Designing an antibody against a TonB C-terminal domain-containing protein

A protein surface that mixes oily side chains with acidic ones is awkward to cover. A binder gains by shielding the hydrocarbon from water, but any carboxylate buried along the way needs a new polar partner. That is the problem on this TonB C-terminal domain-containing protein from a Flavobacteriaceae bacterium, where the site consists mostly of beta strands bearing glutamates among hydrophobic residues.

The target sequence is: MKRFLLFLPILMISLSSLAQPEPGIASLNFGDAIHIDDVSIEFVELISDSRCPEGVNCIRAGEAIVLVAIYRNGKFSHNKELVFHASGAVNQSAMQLFNSDYLNIHGLALYPYPKGLTKIVDQEYQLELQVN

The starting antibody Fv is: VH: EVKLHQSGAELVNPGASVKISCKAPGYTFTFRLIEWVKQRPGHGLEWIGEILTNSGNTNYNEKFKDKATFTADTSSNTAYMQLSSLTSDDSAVYYCAKRIKFYWGQGTTVTVSS VL: DIELTQSPSSMYASLGERVTITCKASQDIDGKLNWFQQKPGKSPKTLIYHTSNLHDGVPSRFSGSGSGQDYSLIISSLEFEDMGIYYCLQTDDSPYTFGGGTKLELK

Predicted structure:
Amino acid sequence: MKRFLLFLPILMISLSSLAQPEPGIASLNFGDAIHIDDVSIEFVELISDSRCPEGVNCIRAGEAIVLVAIYRNGKFSHNKELVFHASGAVNQSAMQLFNSDYLNIHGLALYPYPKGLTKIVDQEYQLELQVN
Amino acid sequence: EVKLHQSGAELVNPGASVKISCKAPGYTFTFRLIEWVKQRPGHGLEWIGEILTNSGNTNYNEKFKDKATFTADTSSNTAYMQLSSLTSDDSAVYYCAKRIKFYWGQGTTVTVSS
Amino acid sequence: DIELTQSPSSMYASLGERVTITCKASQDIDGKLNWFQQKPGKSPKTLIYHTSNLHDGVPSRFSGSGSGQDYSLIISSLEFEDMGIYYCLQTDDSPYTFGGGTKLELK
Repeated sequence: MKRFLLFLPILMISLSSLAQPEPGIASLNFGDAIHIDDVSIEFVELISDSRCPEGVNCIRAGEAIVLVAIYRNGKFSHNKELVFHASGAVNQSAMQLFNSDYLNIHGLALYPYPKGLTKIVDQEYQLELQVN
Repeated sequence: EVKLHQSGAELVNPGASVKISCKAPGYTFTFRLIEWVKQRPGHGLEWIGEILTNSGNTNYNEKFKDKATFTADTSSNTAYMQLSSLTSDDSAVYYCAKRIKFYWGQGTTVTVSS
Repeated sequence: DIELTQSPSSMYASLGERVTITCKASQDIDGKLNWFQQKPGKSPKTLIYHTSNLHDGVPSRFSGSGSGQDYSLIISSLEFEDMGIYYCLQTDDSPYTFGGGTKLELK
């Protein structure tokens, strides 16, 4: 009497969920690499960090510049510089590390944000990646 | 200040090979990415390529991929560039530089005799 | 390859004058533009890295600016020691490429 209408909505929700790729967020420590399918991303170096620290007045907002290495099937492909503006401005195409029909990897954020006069030690940096 | 020290000038015959060294001070833990650059009189500066010293990964300008070979020895903080099959067009000053803030070496003059 | 066009190719300027040297890229390079000074018989000396970051020990009369395809090096008040050739370099895409240089001479 009321059993057939309840099945249709559940089935449609399940099919929609299975068809869509889920975005993922990955954290990559300084000097480490992450492996996603046949792609690897290595956090090779912190080139500079001129971002205006919290609690400090600066003339410029500044930016942090990170070098990553991109590997395909265990072989080195190329290096890429990622620029993280203190203003929060994002150039989406400049953050892209890998793009295919079924996998997109791009830079998302760099932690920590500088505070006061305390210097960040290179090993404290974490690069955040968006994996779709 | 971080200073890179390159090997001395070379006078070589056509067809020979030469190996240029680029050494960073022993306290330099950021000796990871080394750029190599060529300068001929009147021809400006040309990027030859780069090496990630800890992995040995290299990225060559296509123009130089059959001319230059990069290696590194992390225990001595030294990067190397070998130039092969030398011709008069290879007579130049060759520089190394750290990618981080672009600290430059003093240059190595290579002269290929005629 | 990304082409960098420096302007002017050479110039004369007086002590105390404000000097501007430009570097135009053939495509957007996302601020990945560096400036070097070279004096006769010397290696290049880095002035500015990544558009506007002043290199260690470089006098504050040097500054850099720009975005996208258009970049400038500015010397606010020219000094005798500033004579030489100035080069830009892009590090956005391989092969990395230098500008043709700008020769700066005193009047």

Every structure and outcome here is computed, and none is measured at the bench. Antibody residues are marked heavy or light and numbered sequentially along each chain, not by an antibody scheme. Each trial alters the parent, meaning the best design so far. The first parent has no reliably predicted position on the target.

What does heavy L33V do in CDR-H1? Predicted binding is stronger, and the substitution is kept. The Fv now settles into a defined pose, with heavy Val33 against the target's Leu67. Valine is a carbon shorter than leucine and may simply fit better, though there are no reliable earlier contacts to compare.

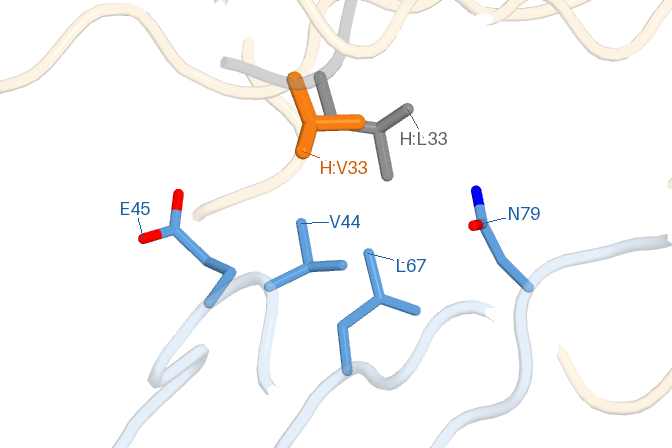
Heavy L33V near target Val44, Glu45, Leu67 and Asn79, with the old side chain gray, the new one orange and the target's residues blue. Dashes in these pictures mark polar contacts in a single prediction; a bond that most other predictions lack is treated as absent in the text.

How does light H50R fare in CDR-L2? It scores far below the parent, and the pose becomes uncertain. Light His50 rests on the target's Ile65 and Val83. A compact ring probably suits that hydrophobic patch better than a long, charged arginine, even with glutamates nearby.

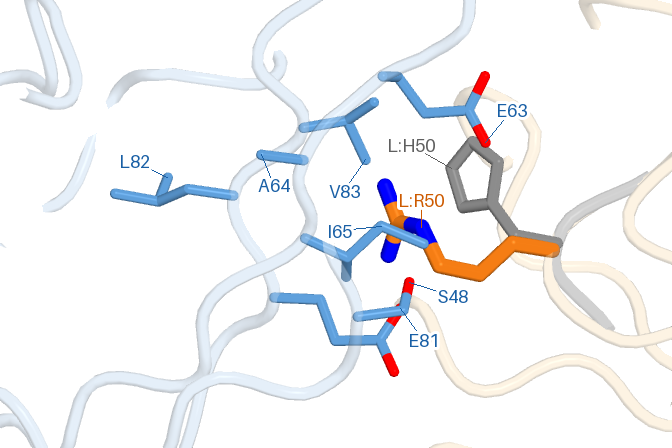
Light H50R, laid onto the parent's pose, near target Glu63, Ile65, Glu81 and Val83.

What about heavy T30S/R99E? The modelled interaction gets weaker, with no dependable pose. Heavy Thr30 only grazes the target's Glu45, whereas heavy Arg99 in CDR-H3 lies against Ile47 and forms a salt bridge with Glu81. Reversing that charge is the likelier cause, but this trial cannot separate the two changes.

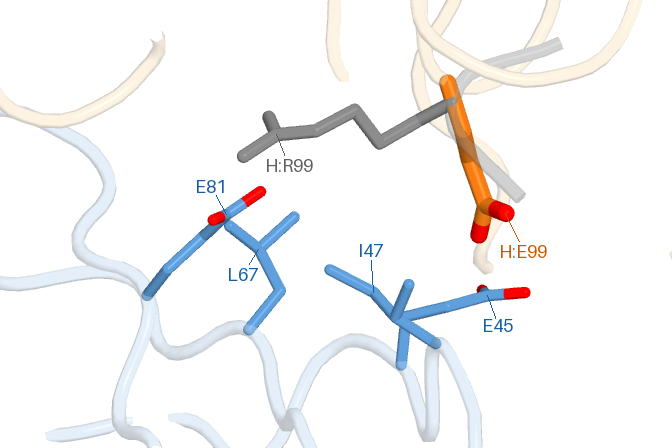
Heavy R99E with target Glu45, Ile47, Leu67 and Glu81.

What happens with heavy I100S, one position along CDR-H3? This variant scores above the parent and replaces it. Isoleucine presses against the target's Glu45, while serine hydrogen bonds to the backbone of Ile47. A small polar group plausibly suits this spot beside a carboxylate and an accessible backbone. The gain comes even though heavy Arg32 loses its salt bridges to target Glu45 and Asp122.

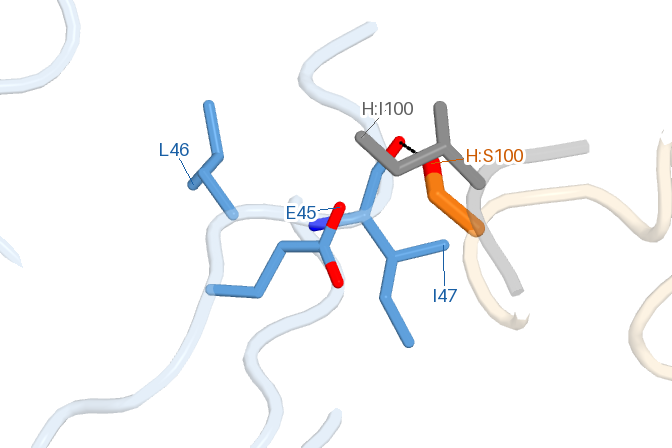
Heavy I100S beside target Glu45, Leu46 and Ile47.

How does the Fv respond to heavy L52Q with light T91N? Predicted binding is much weaker, and no clear pose remains. Heavy Leu52 in CDR-H2 sits against the target's Val44 and Asn79, while light Thr91 in CDR-L3 just brushes Glu81. Losing the leucine's nonpolar contact could matter, but so could reshaping the light-chain loop.

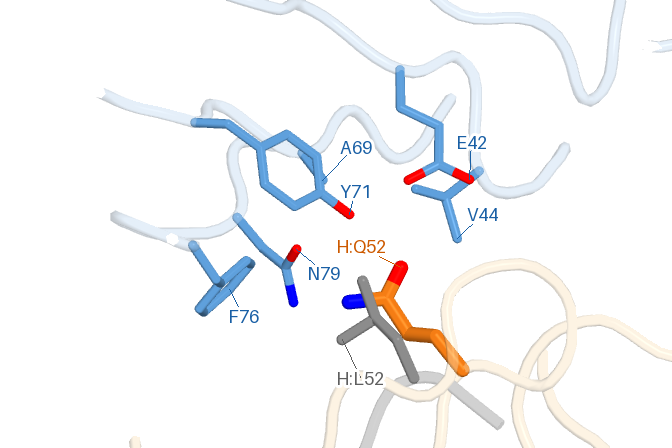
Heavy L52Q among target Glu42, Val44, Phe76 and Asn79.

And heavy N57K with light T91S? The pair scores far below the parent and cannot be placed with confidence. Heavy Asn57 hydrogen bonds to the target's Tyr71 and leans on Phe76, an arrangement a longer lysine may be unable to copy. Light Thr91 changes here too, so neither position can take the blame alone.

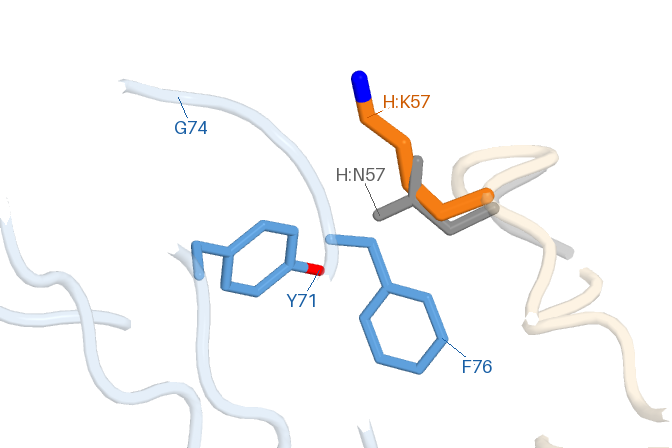
Heavy N57K near target Tyr71, Gly74 and Phe76.

Where does heavy L52R/S100I lead? The modelled interaction gets much weaker, leaving the pose unresolved. Arginine puts a charge where heavy Leu52 meets the target's Val44, and isoleucine removes the hydroxyl that bonds to the backbone of Ile47. Isoleucine has already scored below serine here, so the arginine's share of the loss is unknown.

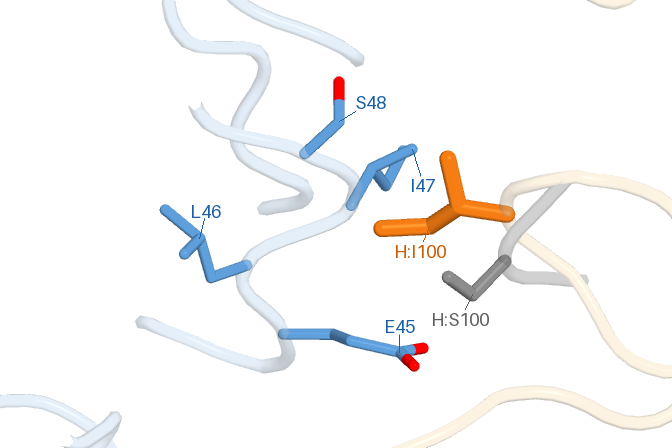
Heavy S100I, laid onto the parent's pose, beside target Glu45, Leu46, Ile47 and Ser48.

What comes of heavy R32Y/V33L? Predicted binding is far weaker, again without a settled pose. In the parent, heavy Arg32 lies against the target's Phe30, and heavy Val33 lightly touches Val44, Glu45 and Leu67. Leucine's return fits the idea that position 33 has little room, although replacing the arginine may add a cost of its own.

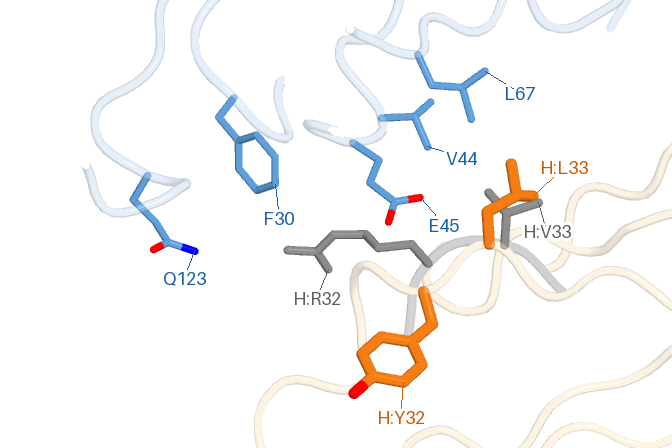
Heavy R32Y/V33L with target Phe30, Val44, Glu45 and Leu67.

What if heavy L52Q is paired with light N53W? The variant scores below the parent. Heavy Gln52 stays against the target's Val44, leaves Asn79 and hydrogen bonds to Glu42. Light Trp53 keeps the asparagine's hydrogen bond to target Glu63 and spreads over Ser50, Arg60 and Gly62, while light Ser52 gains a backbone hydrogen bond with Arg60. These added contacts do not explain the decline.

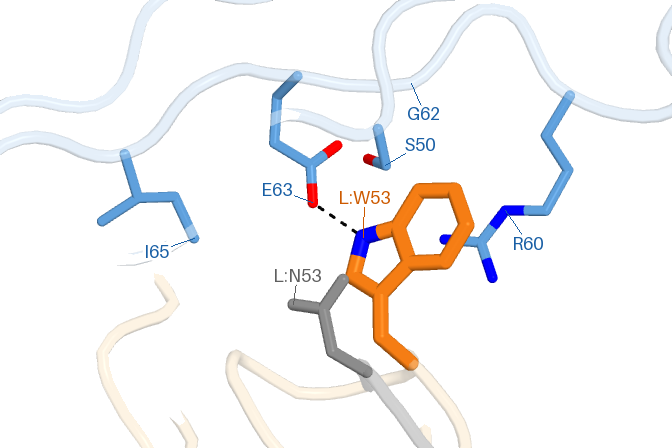
Light N53W with target Ser50, Arg60, Gly62 and Glu63.

Does the extra methyl group of heavy S100T matter? It does, and the modelled interaction gets weaker. Threonine hydrogen bonds to the target's Glu45 and rests on Ile47, but gives up serine's bond to the Ile47 backbone. Both threonine and isoleucine branch at the beta carbon, which suggests that bulk close to this loop's backbone is unwelcome.

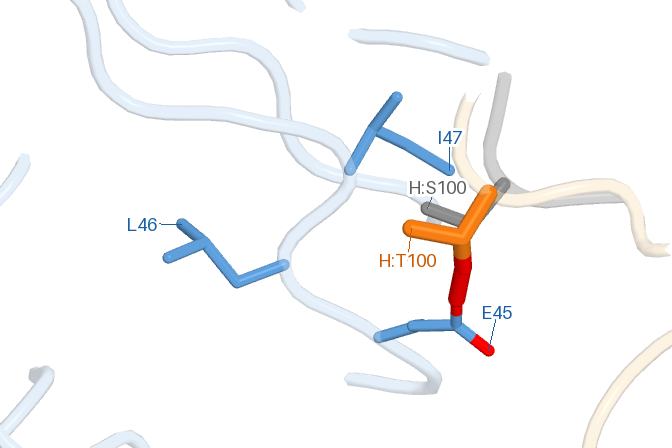
Heavy S100T beside target Glu45, Leu46 and Ile47.

What does light D30Y do in CDR-L1? Predicted binding is about the same, so the parent stays. Light Asp30 hydrogen bonds to the target's Asn91 and touches Ala94, while tyrosine lies against both without the bond. The bond is either dispensable or offset by the ring's contact.

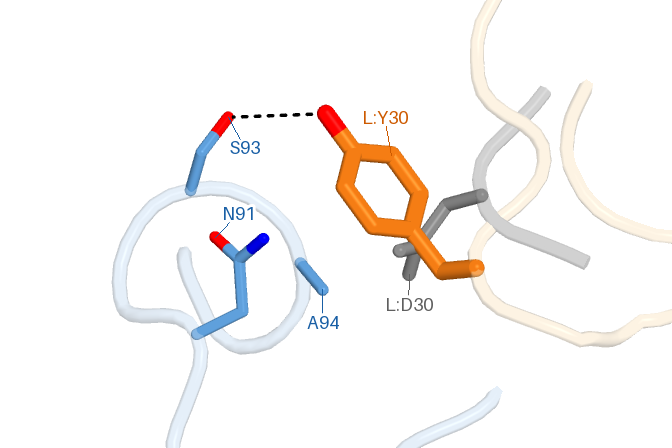
Light D30Y near target Asn91, Ser93 and Ala94.

How about light D30K/K32N in the same loop? Predicted binding is much stronger, and both substitutions carry forward. Light Lys30 lies along the target's Ser93 and Ala94. Light Asn32 only skims Glu81, where lysine made closer contact and a hydrogen bond to the backbone.

The interface also shifts elsewhere. Heavy Lys101 and light Tyr49 come to rest on target Ile47, and the tyrosine hydrogen bonds to Ser48, while heavy Asn57 and Ser100 lose their bonds to Tyr71 and the Ile47 backbone. Better seating around Ile47 may explain the gain, which cannot be assigned to either substitution alone.

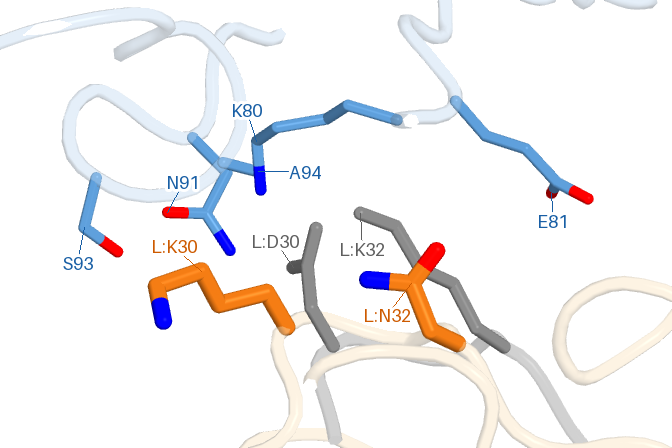
Light D30K/K32N with target Lys80, Glu81, Asn91, Ser93 and Ala94.

What does heavy R99E do by itself in this parent? The modelled interaction gets far weaker. Heavy Arg99 covers the target's Leu67 and pairs with Glu81, and glutamate replaces that salt bridge with two negative charges close together. Heavy Asn57 regains its bond to target Tyr71, but the apparent repulsion seems to outweigh it.

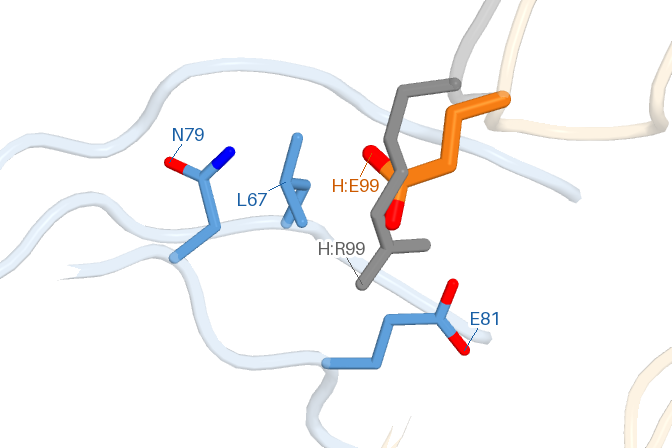
Heavy R99E near target Leu67, Asn79 and Glu81.

How does heavy V33A/S100T compare? It scores below the parent. Heavy Ala33 keeps faint contact with the target's Leu67 and Asn79 but no longer reaches Val44. Heavy Thr100 adds a hydrogen bond to Glu45 and contact with Ile47, and heavy Asn57 and Asn59 gain bonds to Tyr71 and the Ser77 backbone. The extra bonds leave the loss unexplained, and since threonine scored lower alone earlier, alanine's effect is unclear.

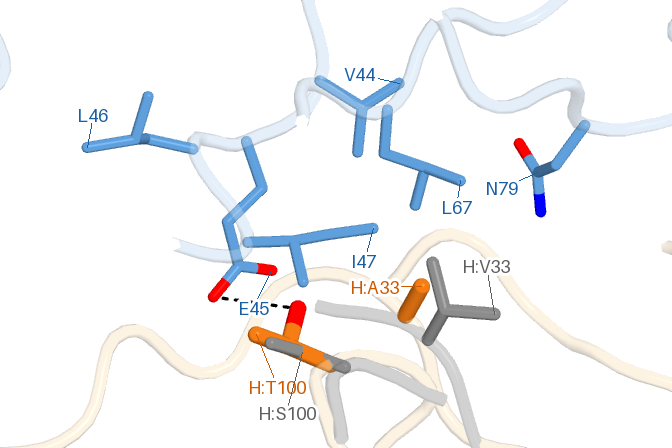
Heavy V33A/S100T with target Val44, Glu45, Ile47, Leu67 and Asn79.

What follows from light S52Q in CDR-L2? The variant scores level with the parent and is not kept. Serine makes no lasting contact, while the longer glutamine reaches the target's Glu63 and hydrogen bonds to it. Such a bond may do little more than replace one with water.

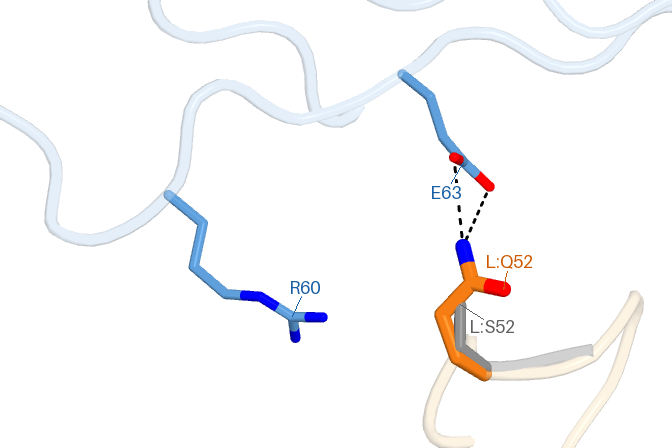
Light S52Q near target Arg60 and Glu63.

What is the effect of heavy R32K/N54Y? The modelled interaction gets stronger, making this the new parent. Heavy Arg32 only brushes the target's Val44 and Glu45, whereas lysine lies against Val44 and hydrogen bonds to its backbone. Heavy Asn54 has no steady contact, but tyrosine covers Glu42 and Val44 and hydrogen bonds to Glu42. Each new side chain offers both hydrocarbon and a polar tip, a plausible match for this surface, though their contributions are not separated.

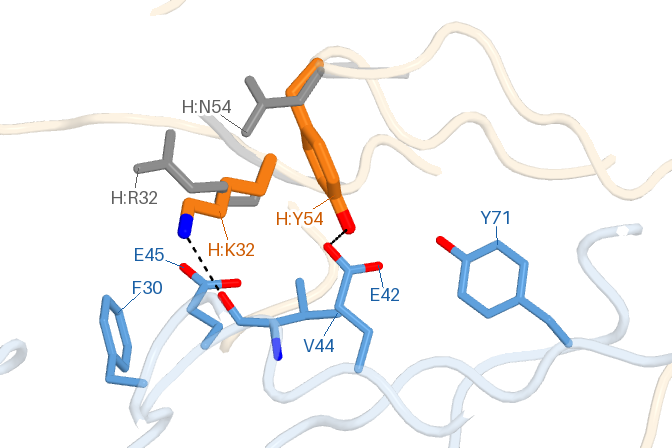
Heavy R32K/N54Y with target Phe30, Glu42, Val44 and Glu45.

What does heavy V33E bring? Predicted binding is much weaker. Valine sits lightly against the target's Val44, Leu67 and Asn79. Glutamate presses on Leu67 but puts its charge close to Glu45, probably causing repulsion. Heavy Glu50, heavy Asn59 and light Tyr96 gain contacts around target Phe76, Ser77 and Asn79, while light Tyr49 loses its hold on Ile47 and Ser48.

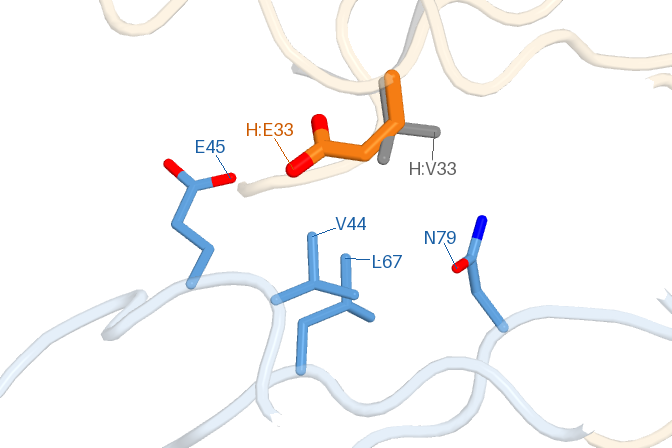
Heavy V33E near target Val44, Glu45, Leu67 and Asn79.

The best design overall carries heavy R32K/L33V/N54Y/I100S and light D30K/K32N. It scores far above the start and has a confidently predicted interface.

Its sequence is: VH: EVKLHQSGAELVNPGASVKISCKAPGYTFTFKVIEWVKQRPGHGLEWIGEILTYSGNTNYNEKFKDKATFTADTSSNTAYMQLSSLTSDDSAVYYCAKRSKFYWGQGTTVTVSS VL: DIELTQSPSSMYASLGERVTITCKASQDIKGNLNWFQQKPGKSPKTLIYHTSNLHDGVPSRFSGSGSGQDYSLIISSLEFEDMGIYYCLQTDDSPYTFGGGTKLELK

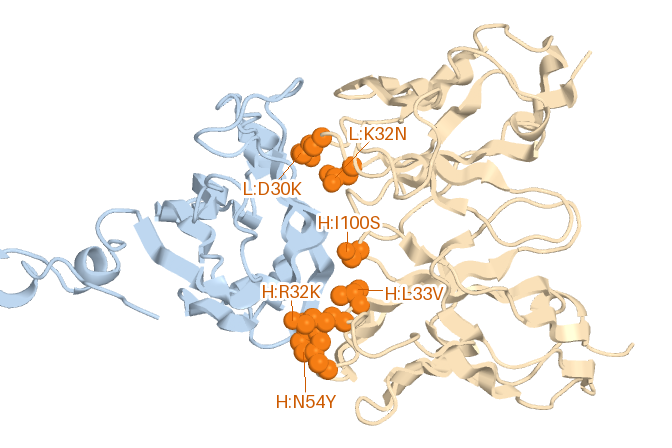
The final complex, with the target pale blue, the binder pale orange and side chains that differ from the start as orange spheres.

The predictions favor a binder that pairs this target's charges while covering the hydrophobic residues between them. Positive side chains belong at heavy Arg99 and Lys98, opposite target Glu81 and Glu45, and a negative one at light Asp92, opposite Lys80. Polar groups on heavy Tyr54, heavy Glu50 and light Asn53 meet target Glu42, Asn79 and Glu63. Of these positions, only heavy 99 is tested alone.

For cover, the models favor rings at light His50, over target Ile65 and Val83, and at framework residue light Tyr49, over Ile47, Ser48 and Ile65. Heavy Leu52, Asn57 and Asn59 gather around target Phe76. Lysines contribute through their long chains, with heavy Lys32 on Val44, heavy Lys101 on Ile47 and light Lys30 on Ser93 and Ala94. Small residues are preferred at heavy 33 and 100, valine and serine respectively.

The predictions argue against acids at heavy 33 or 99, arginine at light 50, leucine at heavy 33 and branched side chains at heavy 100. They also discourage adding hydrogen bonds for their own sake, since several variants gain them with no improvement in predicted binding.